# Antibody replacements at a helical site on a DUF1653 protein

A tyrosine stands midway along a helix near the N-terminus of the DUF1653 domain-containing protein from Spirochaetales, with an acidic residue about one turn away on either side. This helix and the start of a later one form the site for the antibody Fv variants ranked here. All structures and outcomes are computed rather than measured, each effect coming from a comparison of scores for predicted interfaces.

Target: MTKDHFLYLIEIQKPLEFSYNGKIYNMTYDKKENGELVIVFGKLYEGKRYDSVGQLLNTAKIENHFFKDMLDII

Starting antibody: VH: EVQLVQSGAEVKKPGASVKVSCKASGYTFTDYPIHWVRQAPGQGLEWIGGISIEYDDTIYRRKFQGRVTMTADTSTSTVYMELSSLRSEDTAVYYCARVSYRGAEYWGQGTLVTVSS VL: DVQVTQSPSSLSASVGDRVTITCRSSQSLSPDNLLNTLSWYLHKPGKAPQLLIYEFSNRASGVPDRFSGSGSGTDFTLTISSLQPEDFATYYCMQGSFLSSTFGQGTKVEIK

Here is the predicted structure of the unmutated complex.
Amino acid sequence: MTKDHFLYLIEIQKPLEFSYNGKIYNMTYDKKENGELVIVFGKLYEGKRYDSVGQLLNTAKIENHFFKDMLDII
Amino acid sequence: EVQLVQSGAEVKKPGASVKVSCKASGYTFTDYPIHWVRQAPGQGLEWIGGISIEYDDTIYRRKFQGRVTMTADTSTSTVYMELSSLRSEDTAVYYCARVSYRGAEYWGQGTLVTVSS
Amino acid sequence: DVQVTQSPSSLSASVGDRVTITCRSSQSLSPDNLLNTLSWYLHKPGKAPQLLIYEFSNRASGVPDRFSGSGSGTDFTLTISSLQPEDFATYYCMQGSFLSSTFGQGTKVEIK
């Protein structure tokens, strides 16, 4: 998936699910009290909250790999 | 090389419709949305709307809602913009552009649409 | 809809001048919100618009380093450090995403 495609899915708030090394990862959405977007991403049932798309891409990892570097395989 | 090639100039009467084509080449057509932008004489750039080809989804500026339709034909890698109920204020150069999160890097050459009696 | 306002509407300058154009968005924009960003375009009569700056401050491919973008929140600036003959054009800021875009009204840069 290209970075453009990934950002588009977030913009329309479409849930994402994929497998990596036999484990299921998902991305879902929530809102802050002020209505701003929260992204919930991680291994199924172990999702972490990210307060922005930039925070997600700059900090999220899957098995010691930055998630932003793995978009082309999902 | 990425190219967007638009259909030729059109002259229309008020109340008619116009359909402008934008043929894409040099990339995977479904990977990027296409936006439409116009410039009327003496005016700035105005966004009309966009189409996500992969998801067959369209978004139109509220001003154009109900008068504009954007479609895509994946077999010819072509996007169409149709504007109905034309007015003299719709006289403009119409551009298609391929959009990424980095903005619109690739543009068609423009199509002049003239609406006159 | 988000509103985007440019200043000035026009200016006259000489080759070699430093030019600054400002853009104000009615919606506050953050550099870490990659979904709604601010970009800058150059437009000459008879030609398609040309992307100069994307994601607030990144130069597009092939854009000379005399062009720079800055700002955050609601206030953004395009700077041309030393104006060249090919830079006389109309400049637009644009606030947008995959789903929508809003252009400023434009700033015409004319030769003095």

Antibody residues carry H: for the heavy chain or L: for the light chain, and target residues have no prefix. Numbering runs sequentially along each chain. Every round modifies the incumbent, the best design so far.

Initially, the heavy-chain loops meet the stretch from Lys3 to Leu9, including the central Tyr8. CDR-L3 hydrogen-bonds to Glu11, while CDR-L1 reaches from Leu7 across to Val53 and Gly54.

## Round 1: L:L34Y and L:L99H

With L:L34Y and L:L99H, the variant is a poorer predicted binder than the start. L:Leu34 originally rests against Leu7 and Val53, while L:Leu99 contacts Ile12 and makes a backbone hydrogen bond to Glu11. Larger, more polar rings may fit these places less well, but the variant cannot be positioned reliably.

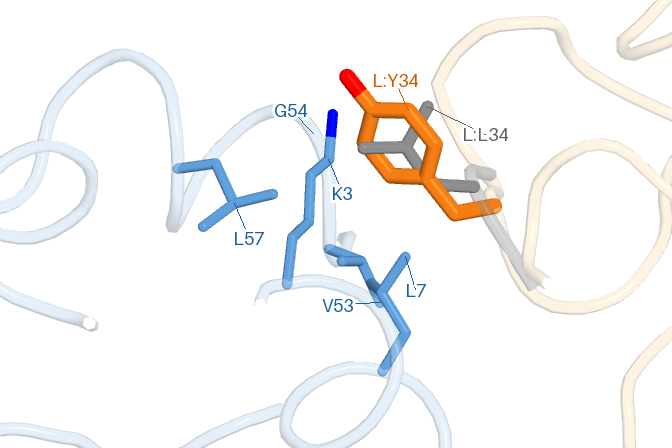
L:L34Y is shown with the old side chain gray, the new one orange, and target residues including Leu7 and Val53 blue. Throughout, dashed lines are the polar contacts of just the one model drawn; the text counts only contacts that most of the models share.

## Round 2: H:E54V and L:L35Y

H:E54V and L:L35Y leave the score about level, and the start remains the incumbent. Valine cannot reproduce the glutamate's hydrogen bond to His5. L:Tyr35 keeps Ile10, Glu11 and Val53 but releases Leu7, and the backbone bond from L:Leu99 to Glu11 disappears. These contacts appear either dispensable or compensated.

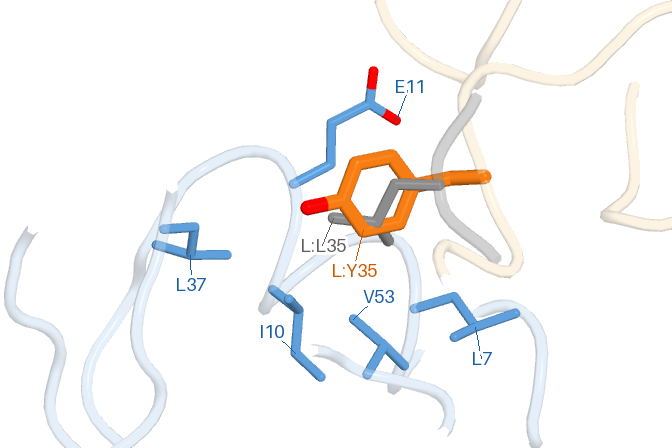
L:L35Y is shown with target Leu7, Ile10, Glu11 and Val53.

## Round 3: L:D32L and L:F98L

The variant carrying L:D32L and L:F98L is superior by the score and becomes the incumbent. L:Leu32 preserves the main-chain hydrogen bond with Gly54 and now packs against that residue, as does L:Leu34. L:Leu98 retains Tyr8 but gives up the phenylalanine's contacts with Asp4, Leu7 and Glu11. H:Tyr32 also leaves Asp4, and L:Leu99 loses its backbone bond to Glu11. Closer packing at Gly54 may outweigh these losses, although neither replacement is tested alone.

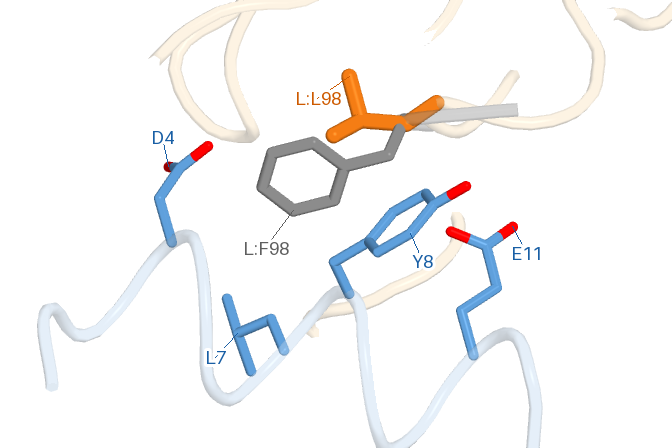
L:F98L is shown with target Asp4, Leu7, Tyr8 and Glu11.

## Round 4: H:D31E, H:Y55V and L:L35V

Under H:D31E, H:Y55V and L:L35V, the modelled interface deteriorates sharply. In the incumbent, H:Asp31 has no lasting partner, H:Tyr55 bonds to His5 and lies against Tyr8, and L:Leu35 touches Leu7, Glu11 and Val53. The valines may be too short to reach these surfaces, though no dependable arrangement emerges to confirm it.

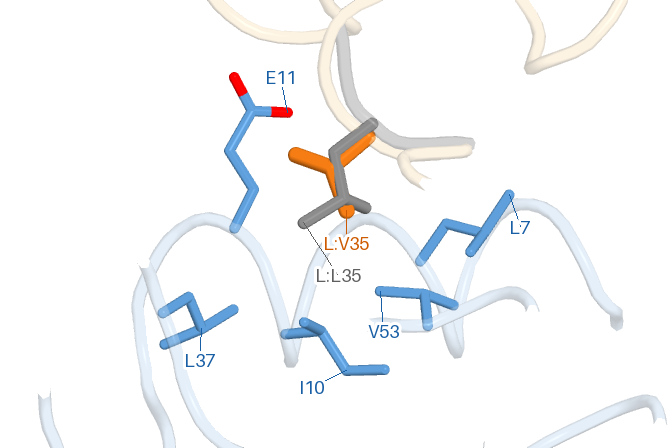
L:L35V is shown among target Leu7, Ile10, Glu11 and Val53.

## Round 5: H:S52N and H:Y101R

H:S52N with H:Y101R gives a far poorer predicted binder, whose placement is uncertain. H:Ser52 only grazes Tyr8, whereas H:Tyr101 lies along Asp4, Leu7 and Tyr8, with a backbone hydrogen bond to Asp4 and a further bond to Glu11. Arginine complements the nearby acids in charge, but plausibly lacks the ring's firm packing surface.

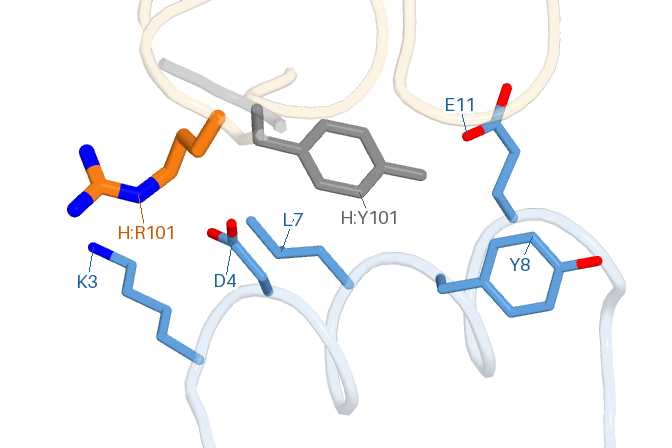
H:Y101R is shown beside target Asp4, Leu7, Tyr8 and Glu11.

## Round 6: H:Y55N and L:S97D

The pairing of H:Y55N and L:S97D is markedly inferior by the score. Asparagine removes the ring that covers His5 and Tyr8, and aspartate puts a negative charge where serine hydrogen-bonds to Glu11. Lost packing and repulsion between acids are both reasonable inferences, but the new contacts are unresolved.

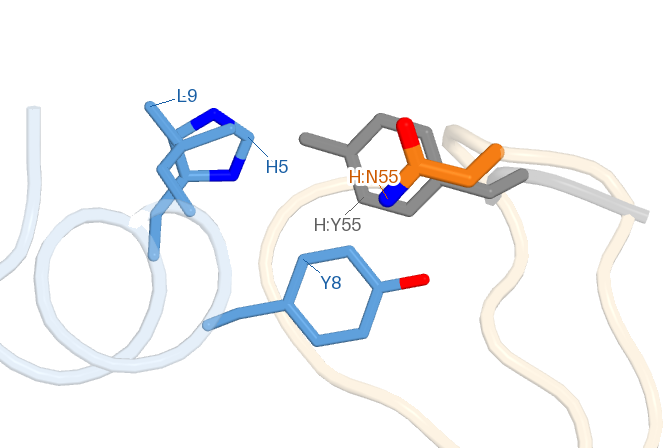
H:Y55N is shown with target His5, Tyr8 and Leu9.

## Round 7: H:Y101F, L:L32I and L:S97V

Introducing H:Y101F, L:L32I and L:S97V makes the modelled interface deteriorate severely. H:Tyr101 and L:Ser97 both hydrogen-bond to Glu11 in the incumbent, and their replacements lack hydroxyls, which may leave that carboxylate short of partners. Isoleucine also brings branching closer to the backbone that meets Gly54. No trustworthy structure separates these effects.

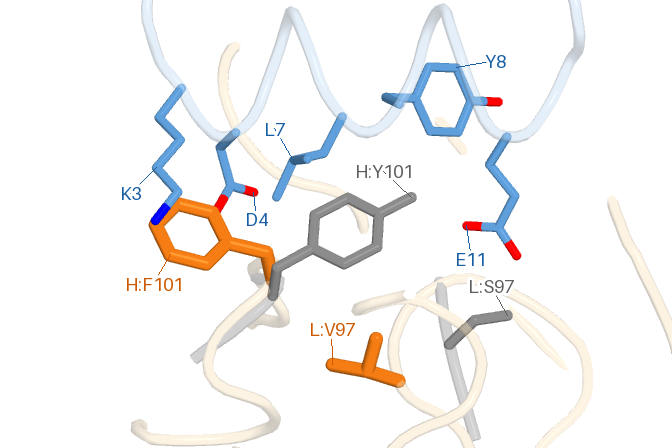
H:Y101F and L:S97V, laid onto the earlier design's pose, are shown with target Asp4, Leu7, Tyr8 and Glu11.

## Round 8: H:D57E, H:Y101A and L:L34F

H:D57E, H:Y101A and L:L34F produce a much poorer predicted binder with no settled orientation. Beforehand, H:Asp57 merely brushes Tyr8, and L:Leu34 sits against Val53 and Gly54. Alanine deletes the ring spanning Asp4, Leu7 and Tyr8, a likely cost, although the other, enlarged side chains could contribute.

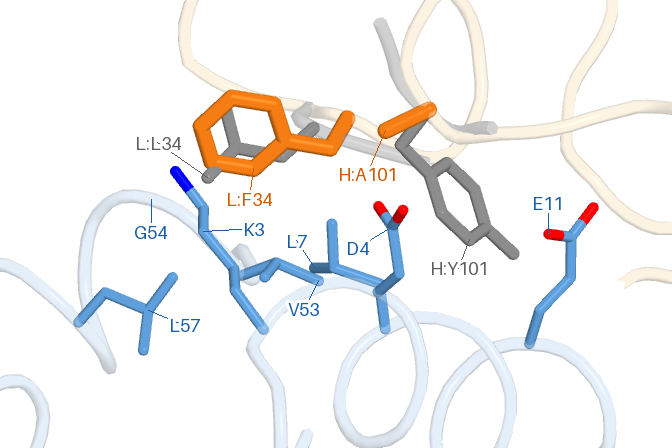
L:L34F and H:Y101A are shown with target Asp4, Leu7, Val53 and Gly54.

## Round 9: L:L35F and L:L99F

With L:L35F and L:L99F, the design is far inferior by the score. The leucines flank Glu11, with L:Leu35 reaching Leu7 and Val53, and L:Leu99 reaching Tyr8 and Ile12. Phenylalanine preserves hydrophobicity, so shape may be responsible. The new geometry is unreliable, however, and the earlier tolerance of L:Tyr35 argues against a simple size limit at that position.

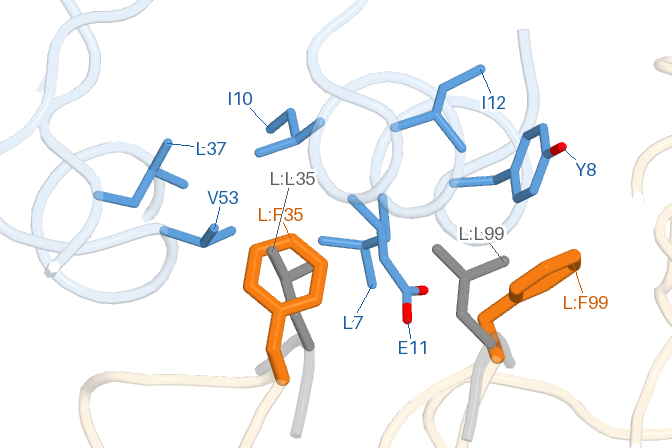
L:L35F and L:L99F are shown around target Leu7, Tyr8, Glu11, Ile12 and Val53.

## Round 10: H:E54D, L:L34D and L:L98F

After H:E54D, L:L34D and L:L98F, the modelled interface deteriorates greatly, and its contacts cannot be assigned. H:Glu54 has only a marginal contact with His5 to lose, and L:Phe98 restores the starting residue beside Tyr8. Suspicion therefore falls on L:Asp34, which brings charge to the nonpolar contact with Val53 and Gly54.

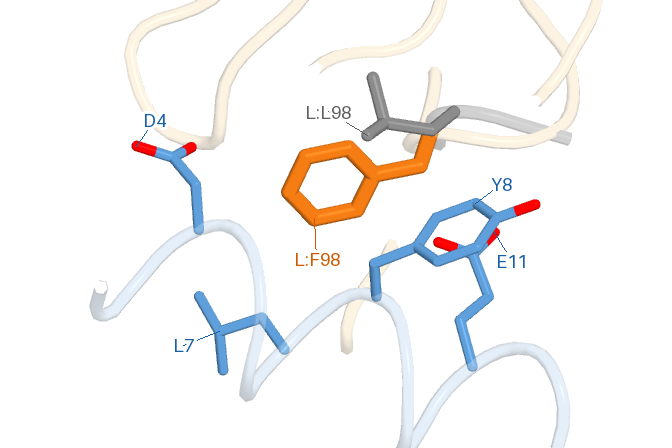
L:L98F is shown against target Asp4, Leu7, Tyr8 and Glu11.

## Round 11: H:Y55F, L:L32D and L:L99R

With H:Y55F, L:L32D and L:L99R, the modelled interface improves greatly, and all three pass into the new incumbent alongside L:Leu98. H:Phe55 forfeits the hydrogen bond to His5 but extends its packing from His5 and Tyr8 to Leu9 and Ile12, aliphatic residues that should suit a ring without a hydroxyl. The restored L:Asp32 keeps the main-chain bond with Gly54 and adds a hydrogen bond to Ser52.

L:Arg99 covers Tyr8, Glu11 and Ile12, as leucine does. Its charge may complement Glu11, although no salt bridge appears. Elsewhere, H:Tyr32 regains Asp4, H:Asp57 settles against Tyr8, and H:Tyr101 picks up Lys3 while losing Tyr8 and its bond to Glu11. The gain belongs to the combination.

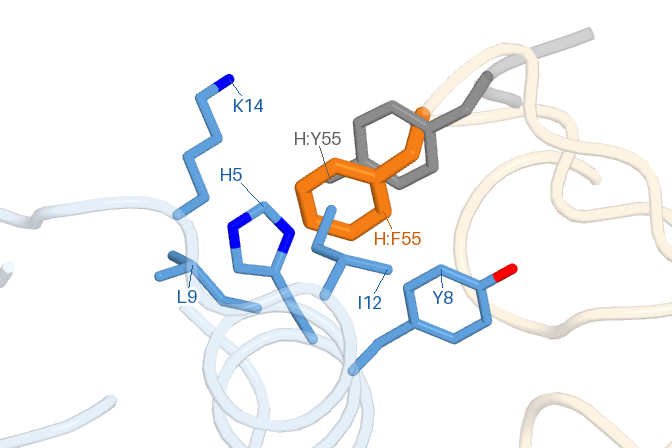
H:Y55F is shown with target His5, Tyr8, Leu9 and Ile12.

## Round 12: H:S52W, H:F55N and L:R99K

H:S52W, H:F55N and L:R99K yield a far poorer predicted binder than the new incumbent. Tryptophan adds Asp4 and His5 to the serine's Tyr8 contact, and lysine keeps the arginine's partners. H:Asn55, however, abandons His5, Leu9 and Ile12 and scarcely reaches Tyr8, which suggests that the missing ring is the main cost. H:Glu54 also stops packing against His5, and L:Asp32 loses its bond to Ser52.

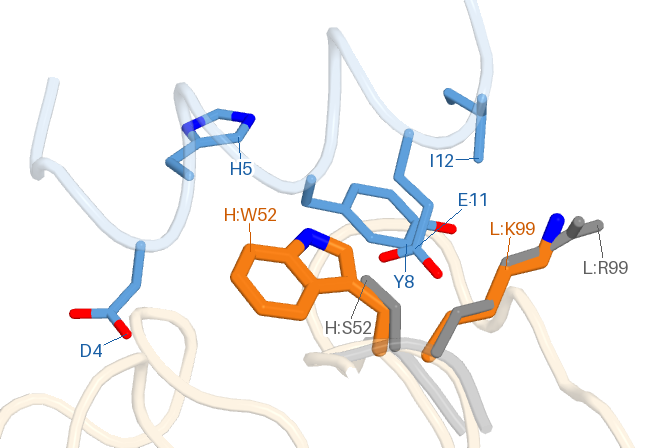
L:R99K and H:S52W are shown with target Asp4, His5, Tyr8, Glu11 and Ile12.

## Round 13: L:G96S, L:L98F and L:R99L

Together, L:G96S, L:L98F and L:R99L are greatly inferior by the score. Neither L:Gly96 nor L:Ser96 engages the target steadily. L:Phe98 and L:Leu99 both gain backbone hydrogen bonds to Glu11, but the leucine lacks the arginine's contacts with Tyr8 and Ile12. H:Tyr32, H:Ser52 and H:Phe55 lose Asp4, Tyr8 and Ile12, respectively. The added bonds apparently cannot repay the packing lost along the helix.

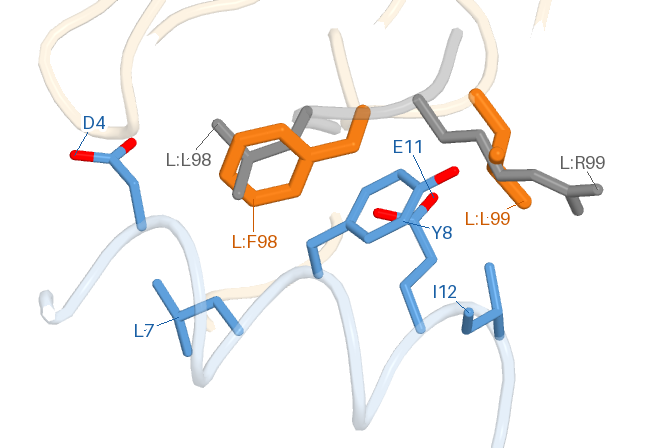
L:L98F and L:R99L are shown along target Asp4, Leu7, Tyr8, Glu11 and Ile12.

## Round 14: H:Y32N, H:S52Y and L:D32Y

H:Y32N, H:S52Y and L:D32Y make little difference to the score and are not retained. H:Asn32 exchanges packing against Asp4 for a hydrogen bond, and H:Tyr52 reaches His5 as well as Tyr8, while H:Glu54 loses its bond to His5. L:Tyr32 drops Ser52 but keeps the Gly54 bond, which involves only main-chain atoms. Gains and losses may cancel.

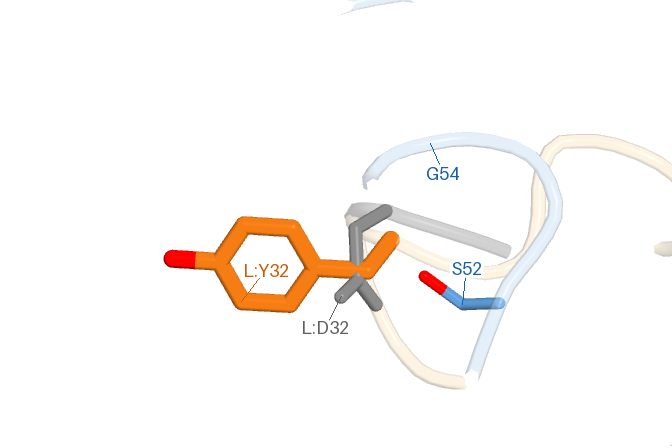
L:D32Y is shown beside target Ser52 and Gly54.

## Round 15: H:F29L, H:D31E and L:L98F

The variant with H:F29L, H:D31E and L:L98F is a comparable predicted binder, so the incumbent stands. Neither heavy-chain position holds the target steadily before or after. L:Phe98 covers Asp4, Leu7 and Tyr8 like leucine, and both it and L:Arg99 gain backbone bonds to Glu11, while L:Asp32 loses Ser52. This tolerance suggests that the decline in round 13 involves L:R99L or L:G96S.

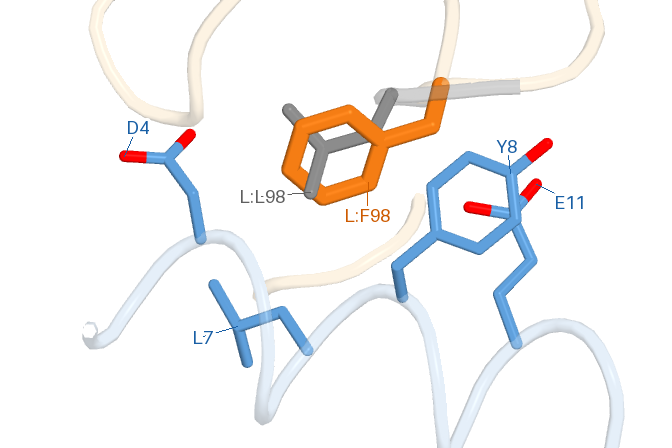
L:L98F is shown near target Asp4, Leu7, Tyr8 and Glu11.

## Round 16: H:S52F, H:E54L and L:S97H

With H:S52F, H:E54L and L:S97H, the modelled interface deteriorates. H:Phe52 still meets Tyr8, and H:Leu54 touches His5 without the former hydrogen bond, while H:Asp31 gains packing and a backbone bond there. L:His97 makes only glancing contact with Glu11, in place of the serine's hydrogen bond. That loss is the likelier cause, since rounds 2 and 14 tolerate losing the bond from H:Glu54.

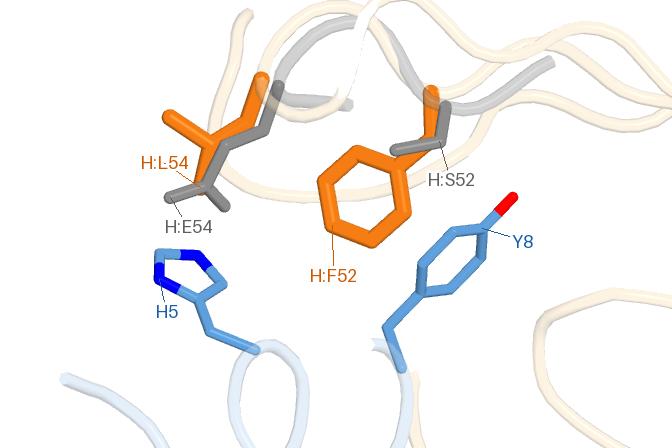
H:S52F and H:E54L are shown with target His5 and Tyr8.

## Round 17: H:D31K, L:L34I and L:L35E

Combining H:D31K, L:L34I and L:L35E gives a much poorer predicted binder. H:Lys31 loses the aspartate's faint contacts with Thr2 and Asp4, and L:Ile34 shifts from Val53 and Gly54 to Leu7. L:Glu35 keeps Val53 but loses Leu7, Ile10 and Glu11, and the bond from L:Asp32 to Ser52 disappears. A carboxylate is probably ill suited to a hydrophobic patch bordered by Glu11.

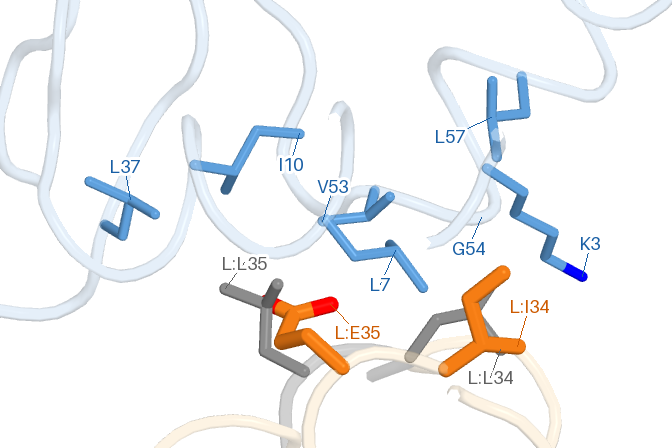
L:L35E and L:L34I are shown among target Leu7, Ile10, Val53 and Gly54.

## Round 18: H:Y32F, L:D32S and L:L35R

The design bearing H:Y32F, L:D32S and L:L35R is inferior by the score. H:Phe32 maintains the Asp4 contact, and L:Ser32 keeps the Gly54 bond but not the one to Ser52. L:Arg35 retains Ile10 and Val53, trades Leu7 for Leu37, and forms a salt bridge with Glu11. The contacts alone do not explain the decline, though placing charge among nonpolar residues may cost more than the bridge returns.

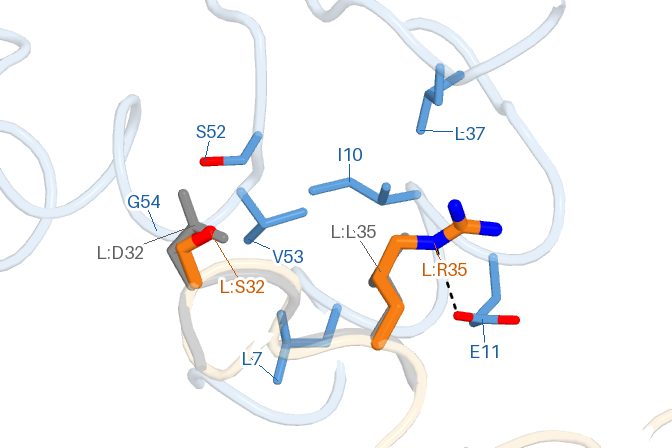
L:L35R and L:D32S are shown with target Ile10, Glu11, Leu37, Ser52 and Gly54.

## The design carrying H:Y55F, L:F98L and L:L99R

The best design overall is that of round 11: VH: EVQLVQSGAEVKKPGASVKVSCKASGYTFTDYPIHWVRQAPGQGLEWIGGISIEFDDTIYRRKFQGRVTMTADTSTSTVYMELSSLRSEDTAVYYCARVSYRGAEYWGQGTLVTVSS VL: DVQVTQSPSSLSASVGDRVTITCRSSQSLSPDNLLNTLSWYLHKPGKAPQLLIYEFSNRASGVPDRFSGSGSGTDFTLTISSLQPEDFATYYCMQGSLRSSTFGQGTKVEIK

It retains L:F98L from round 3 and adds H:Y55F and L:L99R, with L:Asp32 back as it began. It is a far better predicted binder than the start, and its interface is modelled with moderate confidence.

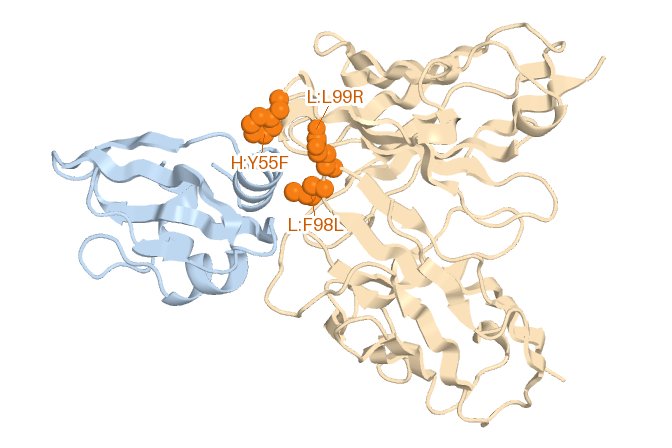
The whole complex is shown with the target pale blue, the binder pale orange, and the side chains from H:Y55F, L:F98L and L:L99R as orange spheres.

Because every round combines replacements, preferences at single positions remain inferences. On the heavy chain, the predictions favor aromatic cover of the helix: H:Phe55 across His5, Tyr8, Leu9 and Ile12, and H:Tyr101 along Lys3, Asp4 and Leu7. On the light chain, they favor the small hydrogen-bonding L:Ser97 at Glu11, the long, cationic L:Arg99 over Tyr8, Glu11 and Ile12, and the aliphatic L:Leu34 and L:Leu35 around Val53. Position L:98 accepts leucine or phenylalanine, and L:32 keeps its main-chain bond to Gly54 with varied side chains.

The predictions disfavor combinations that shorten H:55, replace H:Tyr101 or L:Ser97, or put charge at L:34 or L:35. Extra backbone bonds or a salt bridge to Glu11 do not ensure a better modelled interface. What the predictions favor most is continuous packing along the helix around Tyr8, with a hydroxyl partner kept for Glu11.